# A nanobody against HisIE

The target is the histidine biosynthesis bifunctional protein HisIE, possibly just one domain of it.

Target sequence: MTGEPRPEFSRGLVPAIAQDAETGEVLMLAYQDEEAWDRTLATGRAWFHSRSRGLWQKGATSGNVLDIVEVRLDCDRDTVLLRVRPAGPTCHTGARSCFDVGGTIRRS

Starting nanobody, numbered sequentially along the chain: EVQLVESGGGLVQPGGSLRLSCAASDYIDSLAMTGWYRQAPGKGREFVAAIASSGKTYYADSVKGRFTISRDNSKNTVYLQMNSLRAEDTAVYYCAAIKFRGVIPIYWGQGTQVTVSS

Structure prediction before any mutation:
Amino acid sequence: MTGEPRPEFSRGLVPAIAQDAETGEVLMLAYQDEEAWDRTLATGRAWFHSRSRGLWQKGATSGNVLDIVEVRLDCDRDTVLLRVRPAGPTCHTGARSCFDVGGTIRRS
Amino acid sequence: EVQLVESGGGLVQPGGSLRLSCAASDYIDSLAMTGWYRQAPGKGREFVAAIASSGKTYYADSVKGRFTISRDNSKNTVYLQMNSLRAEDTAVYYCAAIKFRGVIPIYWGQGTQVTVSS
Repeated sequence: MTGEPRPEFSRGLVPAIAQDAETGEVLMLAYQDEEAWDRTLATGRAWFHSRSRGLWQKGATSGNVLDIVEVRLDCDRDTVLLRVRPAGPTCHTGARSCFDVGGTIRRS
Repeated sequence: EVQLVESGGGLVQPGGSLRLSCAASDYIDSLAMTGWYRQAPGKGREFVAAIASSGKTYYADSVKGRFTISRDNSKNTVYLQMNSLRAEDTAVYYCAAIKFRGVIPIYWGQGTQVTVSS
């Protein structure tokens, strides 16, 4: 009963989904290690970890930060849901969501 | 519900030191994060330092190497040791705690004034 809920980092990085808290739109998926998680909590901004960059804050250069409204963990705590207020377009391409630009297949 | 009481602020010369204390009404090792934030006149509130429930510590770049956050779980108290103080460190310092159910941070102290001047 002690301590906060924490992601299960024992198997490495944990996926983190960013979702617009107002619209419900899924904006992006990235990964966190323990430091990225802790910095996300401490700063109120989304931080991630990738093999190519290491630790990084979303929007640190562009200003398109993801302000944290709420954080949830899934049932076995191996996935993070970041409910956010985006400061601008989340995708590097200028799109609101990174899922807008990779292609879409619709069932007819 | 978490109540936080800061103490230790004051007037100090550049290069001097202060130690801030934040006493919590709840178990600090059960909180997701406990930390220090500051607000200078005419500026927004900015992150200074934090300690996670695991004991790991994090600092804003502007204070790394000069400030140290620590905690004493038996006293439910978090400390900020501020060394090599500069005029730009002048601000109201707030203790805050995050219990990760809603808005972040969830609970704020009243603040303690730190003034660095000749």

All structures and binding effects here are computational predictions, with no experimental measurements behind them.

## CDR3 and the target's N-terminal loop

The F100Y+R101S mutant shows no predicted gain or loss in binding. In the binder's CDR3, F100 lies against the target's W37, whereas the tyrosine, with its added hydroxyl, rests on target E4 and P5. Position 101 makes no lasting contact as either arginine or serine. Binder Y59 picks up a backbone hydrogen bond to target R39, but the rearrangement brings no net benefit, and the starting design remains the parent.

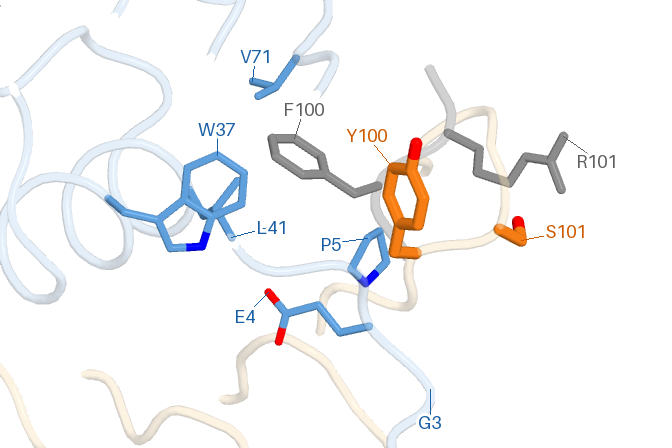
F100Y+R101S near target E4, P5 and W37, with old side chains in gray, new ones in orange and target residues in blue. These views use one predicted model apiece and draw its polar contacts as dashes; the text follows the consensus of the predictions, so the two can differ.

## CDR2, the target helix and the adjoining strand

With A52L+I104L, modelled binding rises and the pose shifts. A52 in CDR2 only grazes target R6 and D38, while leucine reaches D38, L41 and A42 on the helix. In CDR3, I104 just brushes target I68, whereas L104 nestles among P5, W37 and V71 and forms a backbone-to-backbone hydrogen bond with V71.

In the new pose, binder Y37 gains hydrogen bonds to the backbone of target T43 and G44, while binder M33 and K56 give up some packing. Better burial of nonpolar surface is a plausible explanation, though I can't apportion the gain between the leucines. This mutant becomes the parent.

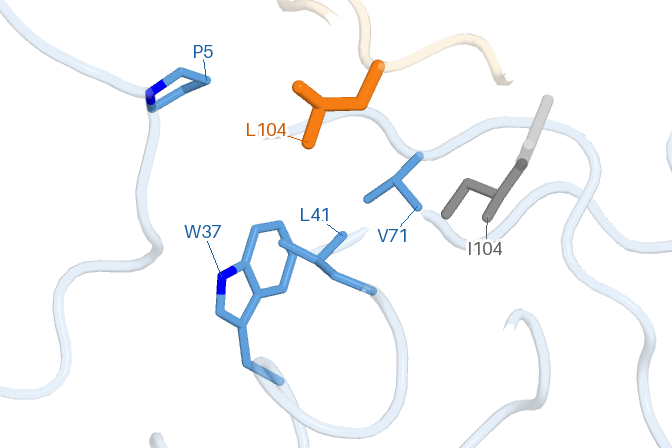
I104L with target P5, W37, L41 and V71, the two designs superposed.

For Y58N, the prediction is that binding deteriorates sharply. The parent's Y58, in CDR2, lies across target D38, R39 and A42 and hydrogen-bonds to E35. Asparagine can form hydrogen bonds too, but has neither the reach nor the broad ring, which probably matters on this exposed helix face. The mutant cannot be placed reliably on the target, and the tyrosine stays.

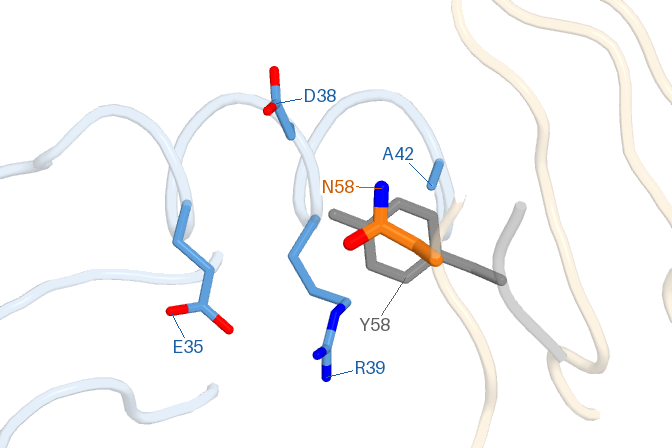
Y58N beside target E35, D38, R39 and A42.

## CDR3 along the target strand

The I98F+F100Y mutant is a keeper, predicted to bind better. Binder I98 touches target L41, and phenylalanine keeps that contact while extending to I68, bridging helix and strand. Position 100 sits on target P5 with either ring. Binder I106 also gains a backbone hydrogen bond with target V69, and the binder's framework R45 gains one with the target's own R45.

The larger hydrophobic side chain at 98 is the tempting explanation, but neither substitution is tested alone here. Both are carried forward.

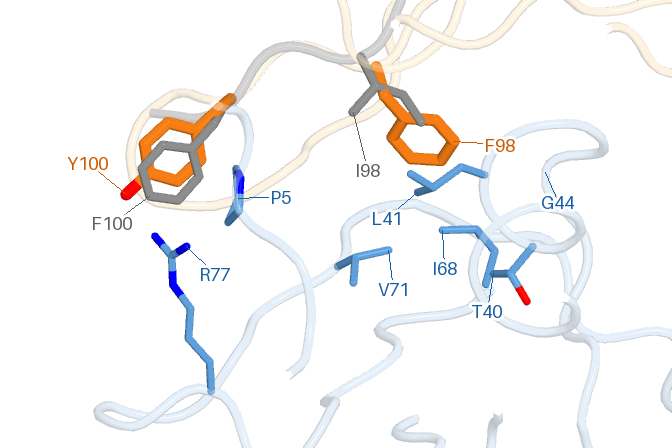
I98F+F100Y with target P5, L41, I68 and V71.

With G102N, computed binding drops steeply. This CDR3 glycine has no stable target contact, and asparagine only skims target V71, R72 and L73. Binder Y100 gains contact with target E4, but binder A32 loses its packing there and L104 comes away from target P5. Glycine allows backbone angles that other residues find costly, so I suspect it sets the shape of the loop. The parent is unchanged.

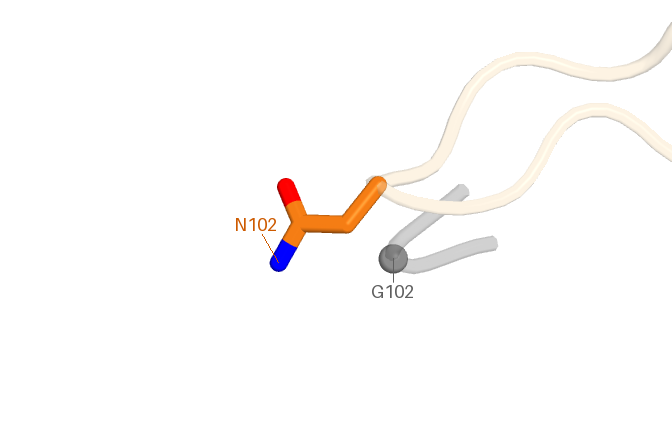
G102N, with no target residue near enough to draw.

The takeaway for I106L is that predicted binding improves. Both residues make the CDR3 backbone hydrogen bond with target V69, and leucine actually gives up isoleucine's packing against that residue. The gains lie elsewhere: binder F98 now reaches target V71, and Y100 touches target E4. Moving the branch point away from the backbone may let the loop settle more comfortably. L106 joins the parent.

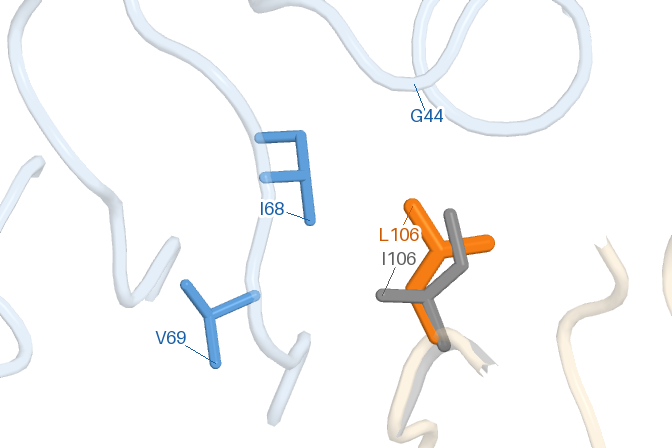
I106L beside target G44, I68 and V69.

The T34N+L106Y mutant is one to drop, with much weaker binding predicted and no trustworthy pose. In the parent, T34 of CDR1 has no regular contact with the target, while L106 supplies the backbone bond to target V69. A bulky tyrosine could crowd that strand pairing, or asparagine could disturb the nanobody's own structure at 34. The pair does not let us tell which.

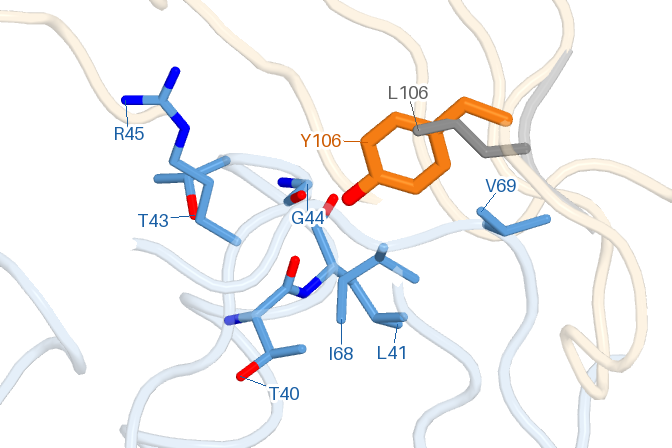
L106Y, superposed on the parent's pose, near target T43, G44, R45, I68 and V69.

With R101S alone, modelled binding holds steady. Neither side chain engages the target consistently, so the arginine's length and positive charge appear to contribute little from this part of CDR3. The parent keeps R101.

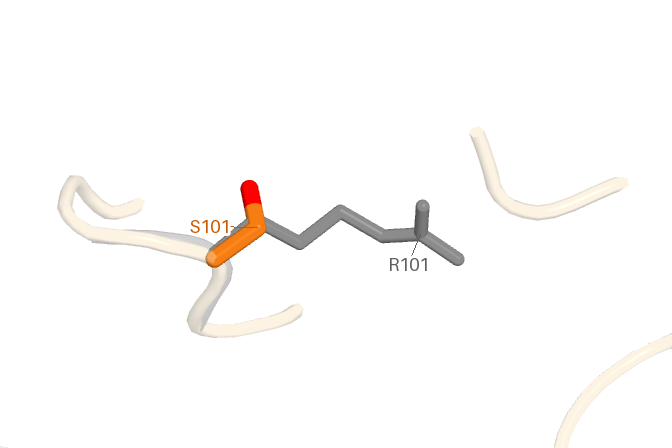
R101S, with no target residue within drawing range.

For G102N in the L106 parent, predicted binding deteriorates badly. Neither residue at 102 holds a target contact, yet binder A32 loses target E4 and binder L104 loses target W37. Losses away from the substituted site fit the idea of an altered loop conformation. Glycine is retained.

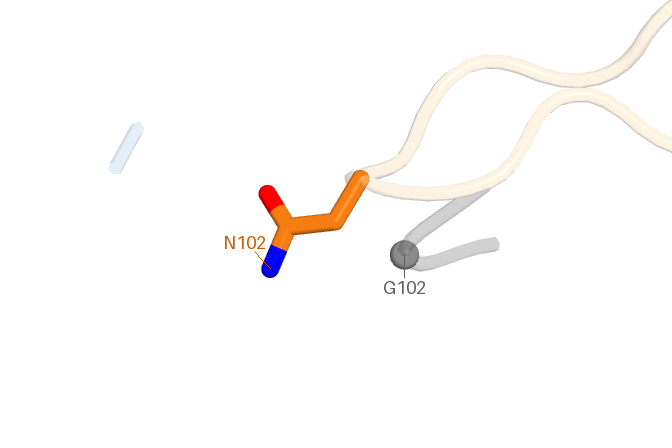
The G102N site, with no target residue close enough to show.

## CDR1, CDR2 and the neighbouring CDR3 loop

The A32L mutant is predicted to bind the target better. Alanine at this CDR1 position touches only target E4, while leucine spans E4, P5 and L41. It appears to fill nonpolar space between the target's N-terminal loop and its helix, which would more than repay binder Y100's lost contact with E4. As a single substitution it earns the credit, and the mutant becomes the parent.

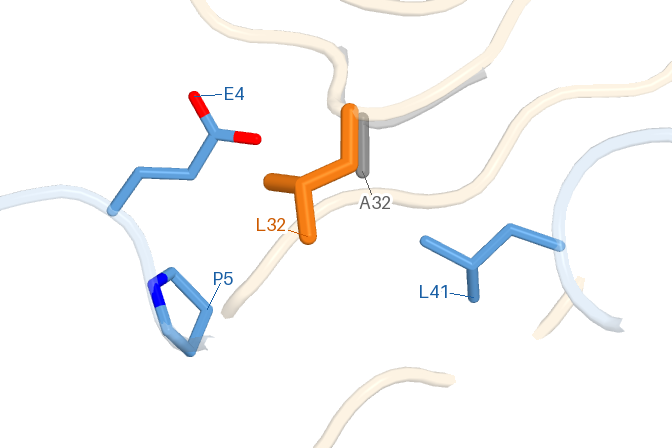
A32L with target E4, P5 and L41.

With R101S+G102N, binding drops in the model. Neither position has a persistent target contact before or after, but the neighbouring binder V103 loses its hold on target E70. Given how each substitution has behaved alone, G102N is the likelier cause. Neither is kept.

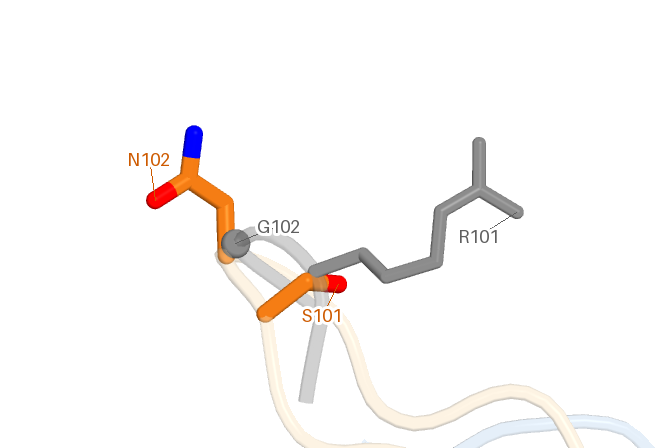
R101S+G102N, with no target residue near enough to draw.

For L52I+Y100F, the computed result is that binding deteriorates. Isoleucine at 52 still meets target D38 and A42 but misses L41, and phenylalanine at 100 stays on target P5. Binder M33 gains contact with target A42, while binder Y58 stops packing against target E35. Leucine's shape may suit the helix better, although the hydroxyl at 100 disappears in the same step and could also matter. The parent stands.

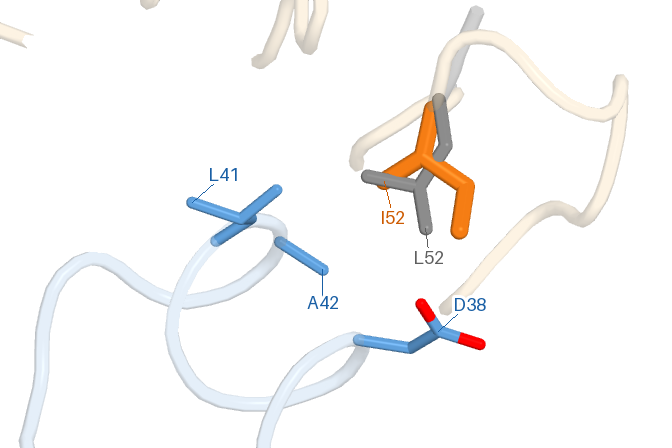
L52I against target D38, L41 and A42.

The R101S mutant of the L32 parent gives no predicted gain and no loss. Position 101 still has no settled partner on the target. Binder M33 adds a contact with target A42, and binder Y37 a hydrogen bond to the backbone of target G44, but these leave the outcome unmoved, and the substitution is not adopted.

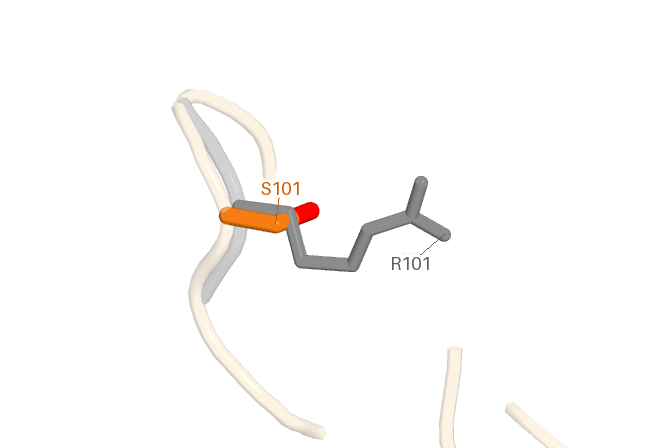
The R101S site, with no target residue close enough to show.

With S53T+G102N, modelled binding falls a long way. Threonine at 53 in CDR2 preserves serine's hydrogen bond to target E4, and 102 remains out of steady contact, so the contacts don't account for the loss. G102N has done comparable damage alone, which leaves the effect of S53T unknown. Both are discarded.

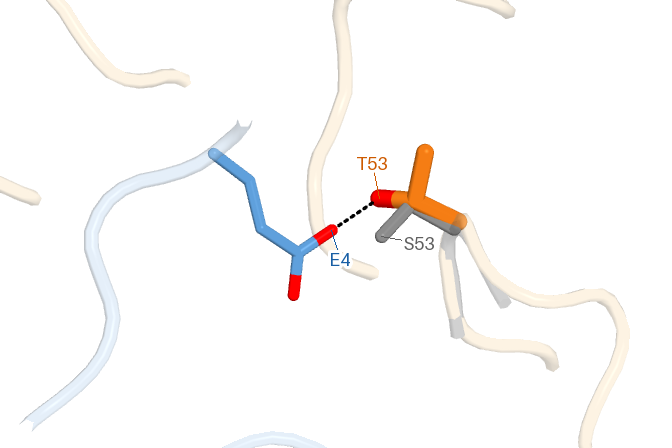
S53T beside target E4.

## The strand edge and the helix face

For the reversion L106I, predicted binding deteriorates. Isoleucine keeps the backbone bond to target V69 and regains its packing there, and binder M33 picks up target A42. Those extra contacts do not explain the result, but it agrees with the earlier comparison: leucine is preferred at 106, perhaps because of how it seats the loop. L106 stays.

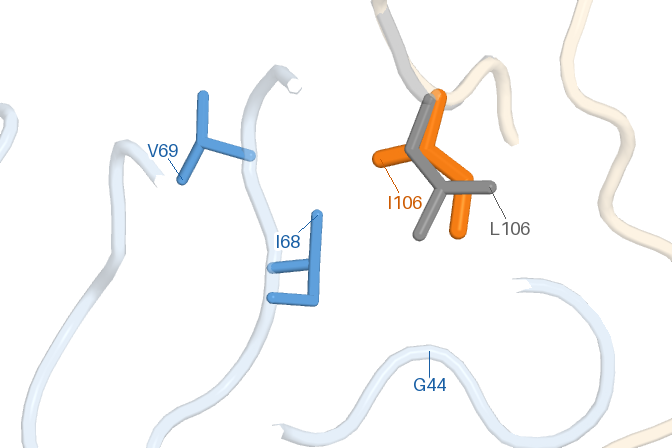
L106I beside target G44, I68 and V69.

The G102N mutant of the current parent is predicted to bind far worse and is dropped. Position 102 again makes no sustained contact, and the only contact change is an added hydrogen bond from binder Y37 to the backbone of target G44. The cost may lie within CDR3 itself, where a survey of the interface would miss it.

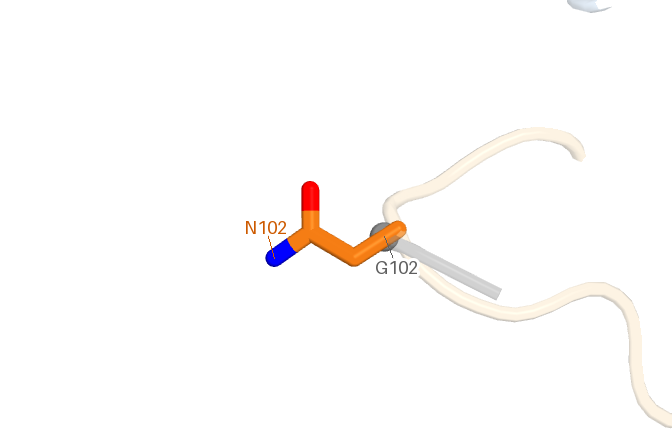
G102N, with no target residue within drawing range.

With Y58F+Y100V, computed binding drops. Phenylalanine at 58 still covers target D38, R39 and A42 but, lacking the hydroxyl, loses both the hydrogen bond and the packing with E35. The smaller valine at 100 still touches target P5, though binder L32 no longer does. Either substitution could be responsible, and the parent keeps both tyrosines.

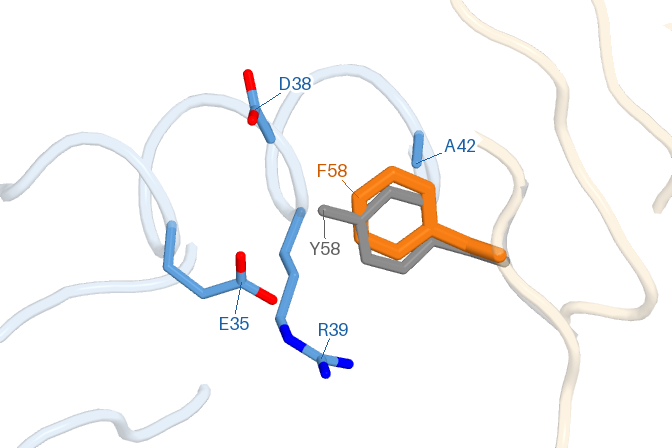
Y58F with target E35, D38, R39 and A42.

For D29S+R101S, the prediction is that binding holds steady. These substitutions remove a negative charge from CDR1 and a positive one from CDR3, at positions that engage the target neither before nor after in any lasting way. Binder Y37's added hydrogen bond to the backbone of target G44 makes no evident difference, and the parent is retained.

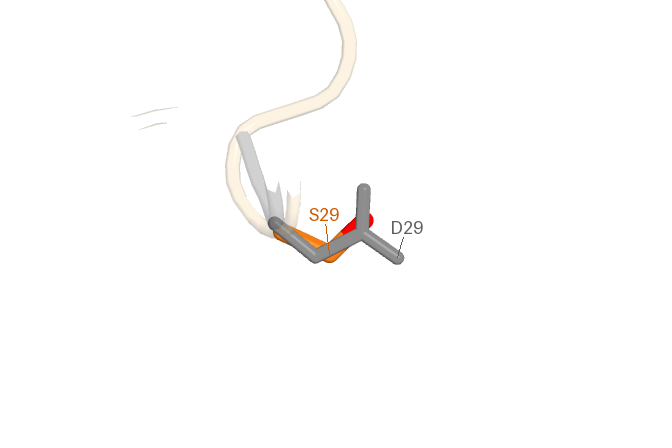
D29S+R101S, with no target residue near enough to draw.

The Y100M+L106N mutant is predicted to bind much worse, with no dependable pose to inspect. It replaces the ring resting on target P5 with a flexible chain, and puts a polar amide where the binder pairs with target V69. Either could unsettle CDR3, but their effects cannot be separated. Neither is carried forward.

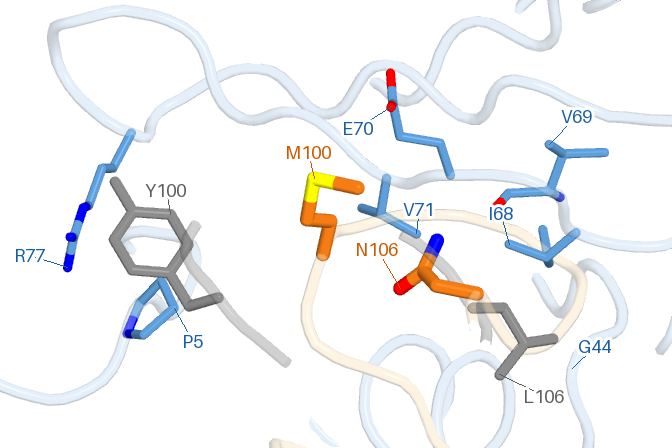
Y100M+L106N, superposed on the parent's pose, near target P5, I68, V69 and V71.

## The assembled interface

The best design of the run carries A32L+A52L+I98F+F100Y+I104L+I106L. It is predicted to bind far better than the starting nanobody, and its interface is modelled with confidence.

Final sequence: EVQLVESGGGLVQPGGSLRLSCAASDYIDSLLMTGWYRQAPGKGREFVAAILSSGKTYYADSVKGRFTISRDNSKNTVYLQMNSLRAEDTAVYYCAAFKYRGVLPLYWGQGTQVTVSS

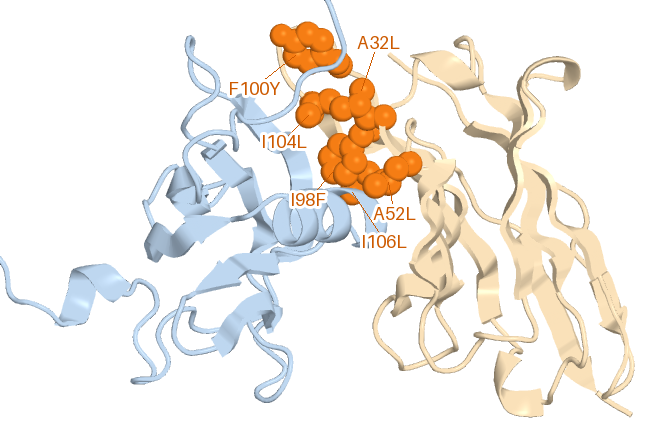
The whole final complex, with the target in pale blue, the binder in pale orange and side chains that differ from the start as orange spheres.

## What this target wants

The predictions favor substantial hydrophobic side chains over the patch formed by target P5, W37, L41, I68 and V71. Binder L32, L52 and F98 converge on L41, L104 covers P5, W37 and V71, and Y100 rests on P5. Of these, only L32 has its benefit isolated by a single substitution.

Along the target strand, they favor backbone pairing, from binder L104 to V71 and from binder L106 to V69. Leucine outperforms isoleucine at 106 in both directions of the swap.

On the target helix, they favor tyrosine at binder position 58, with its ring over D38, R39 and A42 and its hydroxyl available to E35. Binder K56 adds salt bridges to target E35 and D38, S53 hydrogen-bonds to target E4, and framework Y37 and F47 engage target A42 and T43. These contacts are present in the model, but their individual worth is untested.

The clearest things to avoid, by prediction, are asparagine in place of binder Y58 or G102. The glycine seems to matter despite having no steady target contact. Tyrosine or asparagine at 106, isoleucine at 52 and non-aromatic residues at 100 are also suspect, though each fares poorly only in the company of another substitution. Serine appears tolerated at 101, and probably at 29, but offers no predicted gain.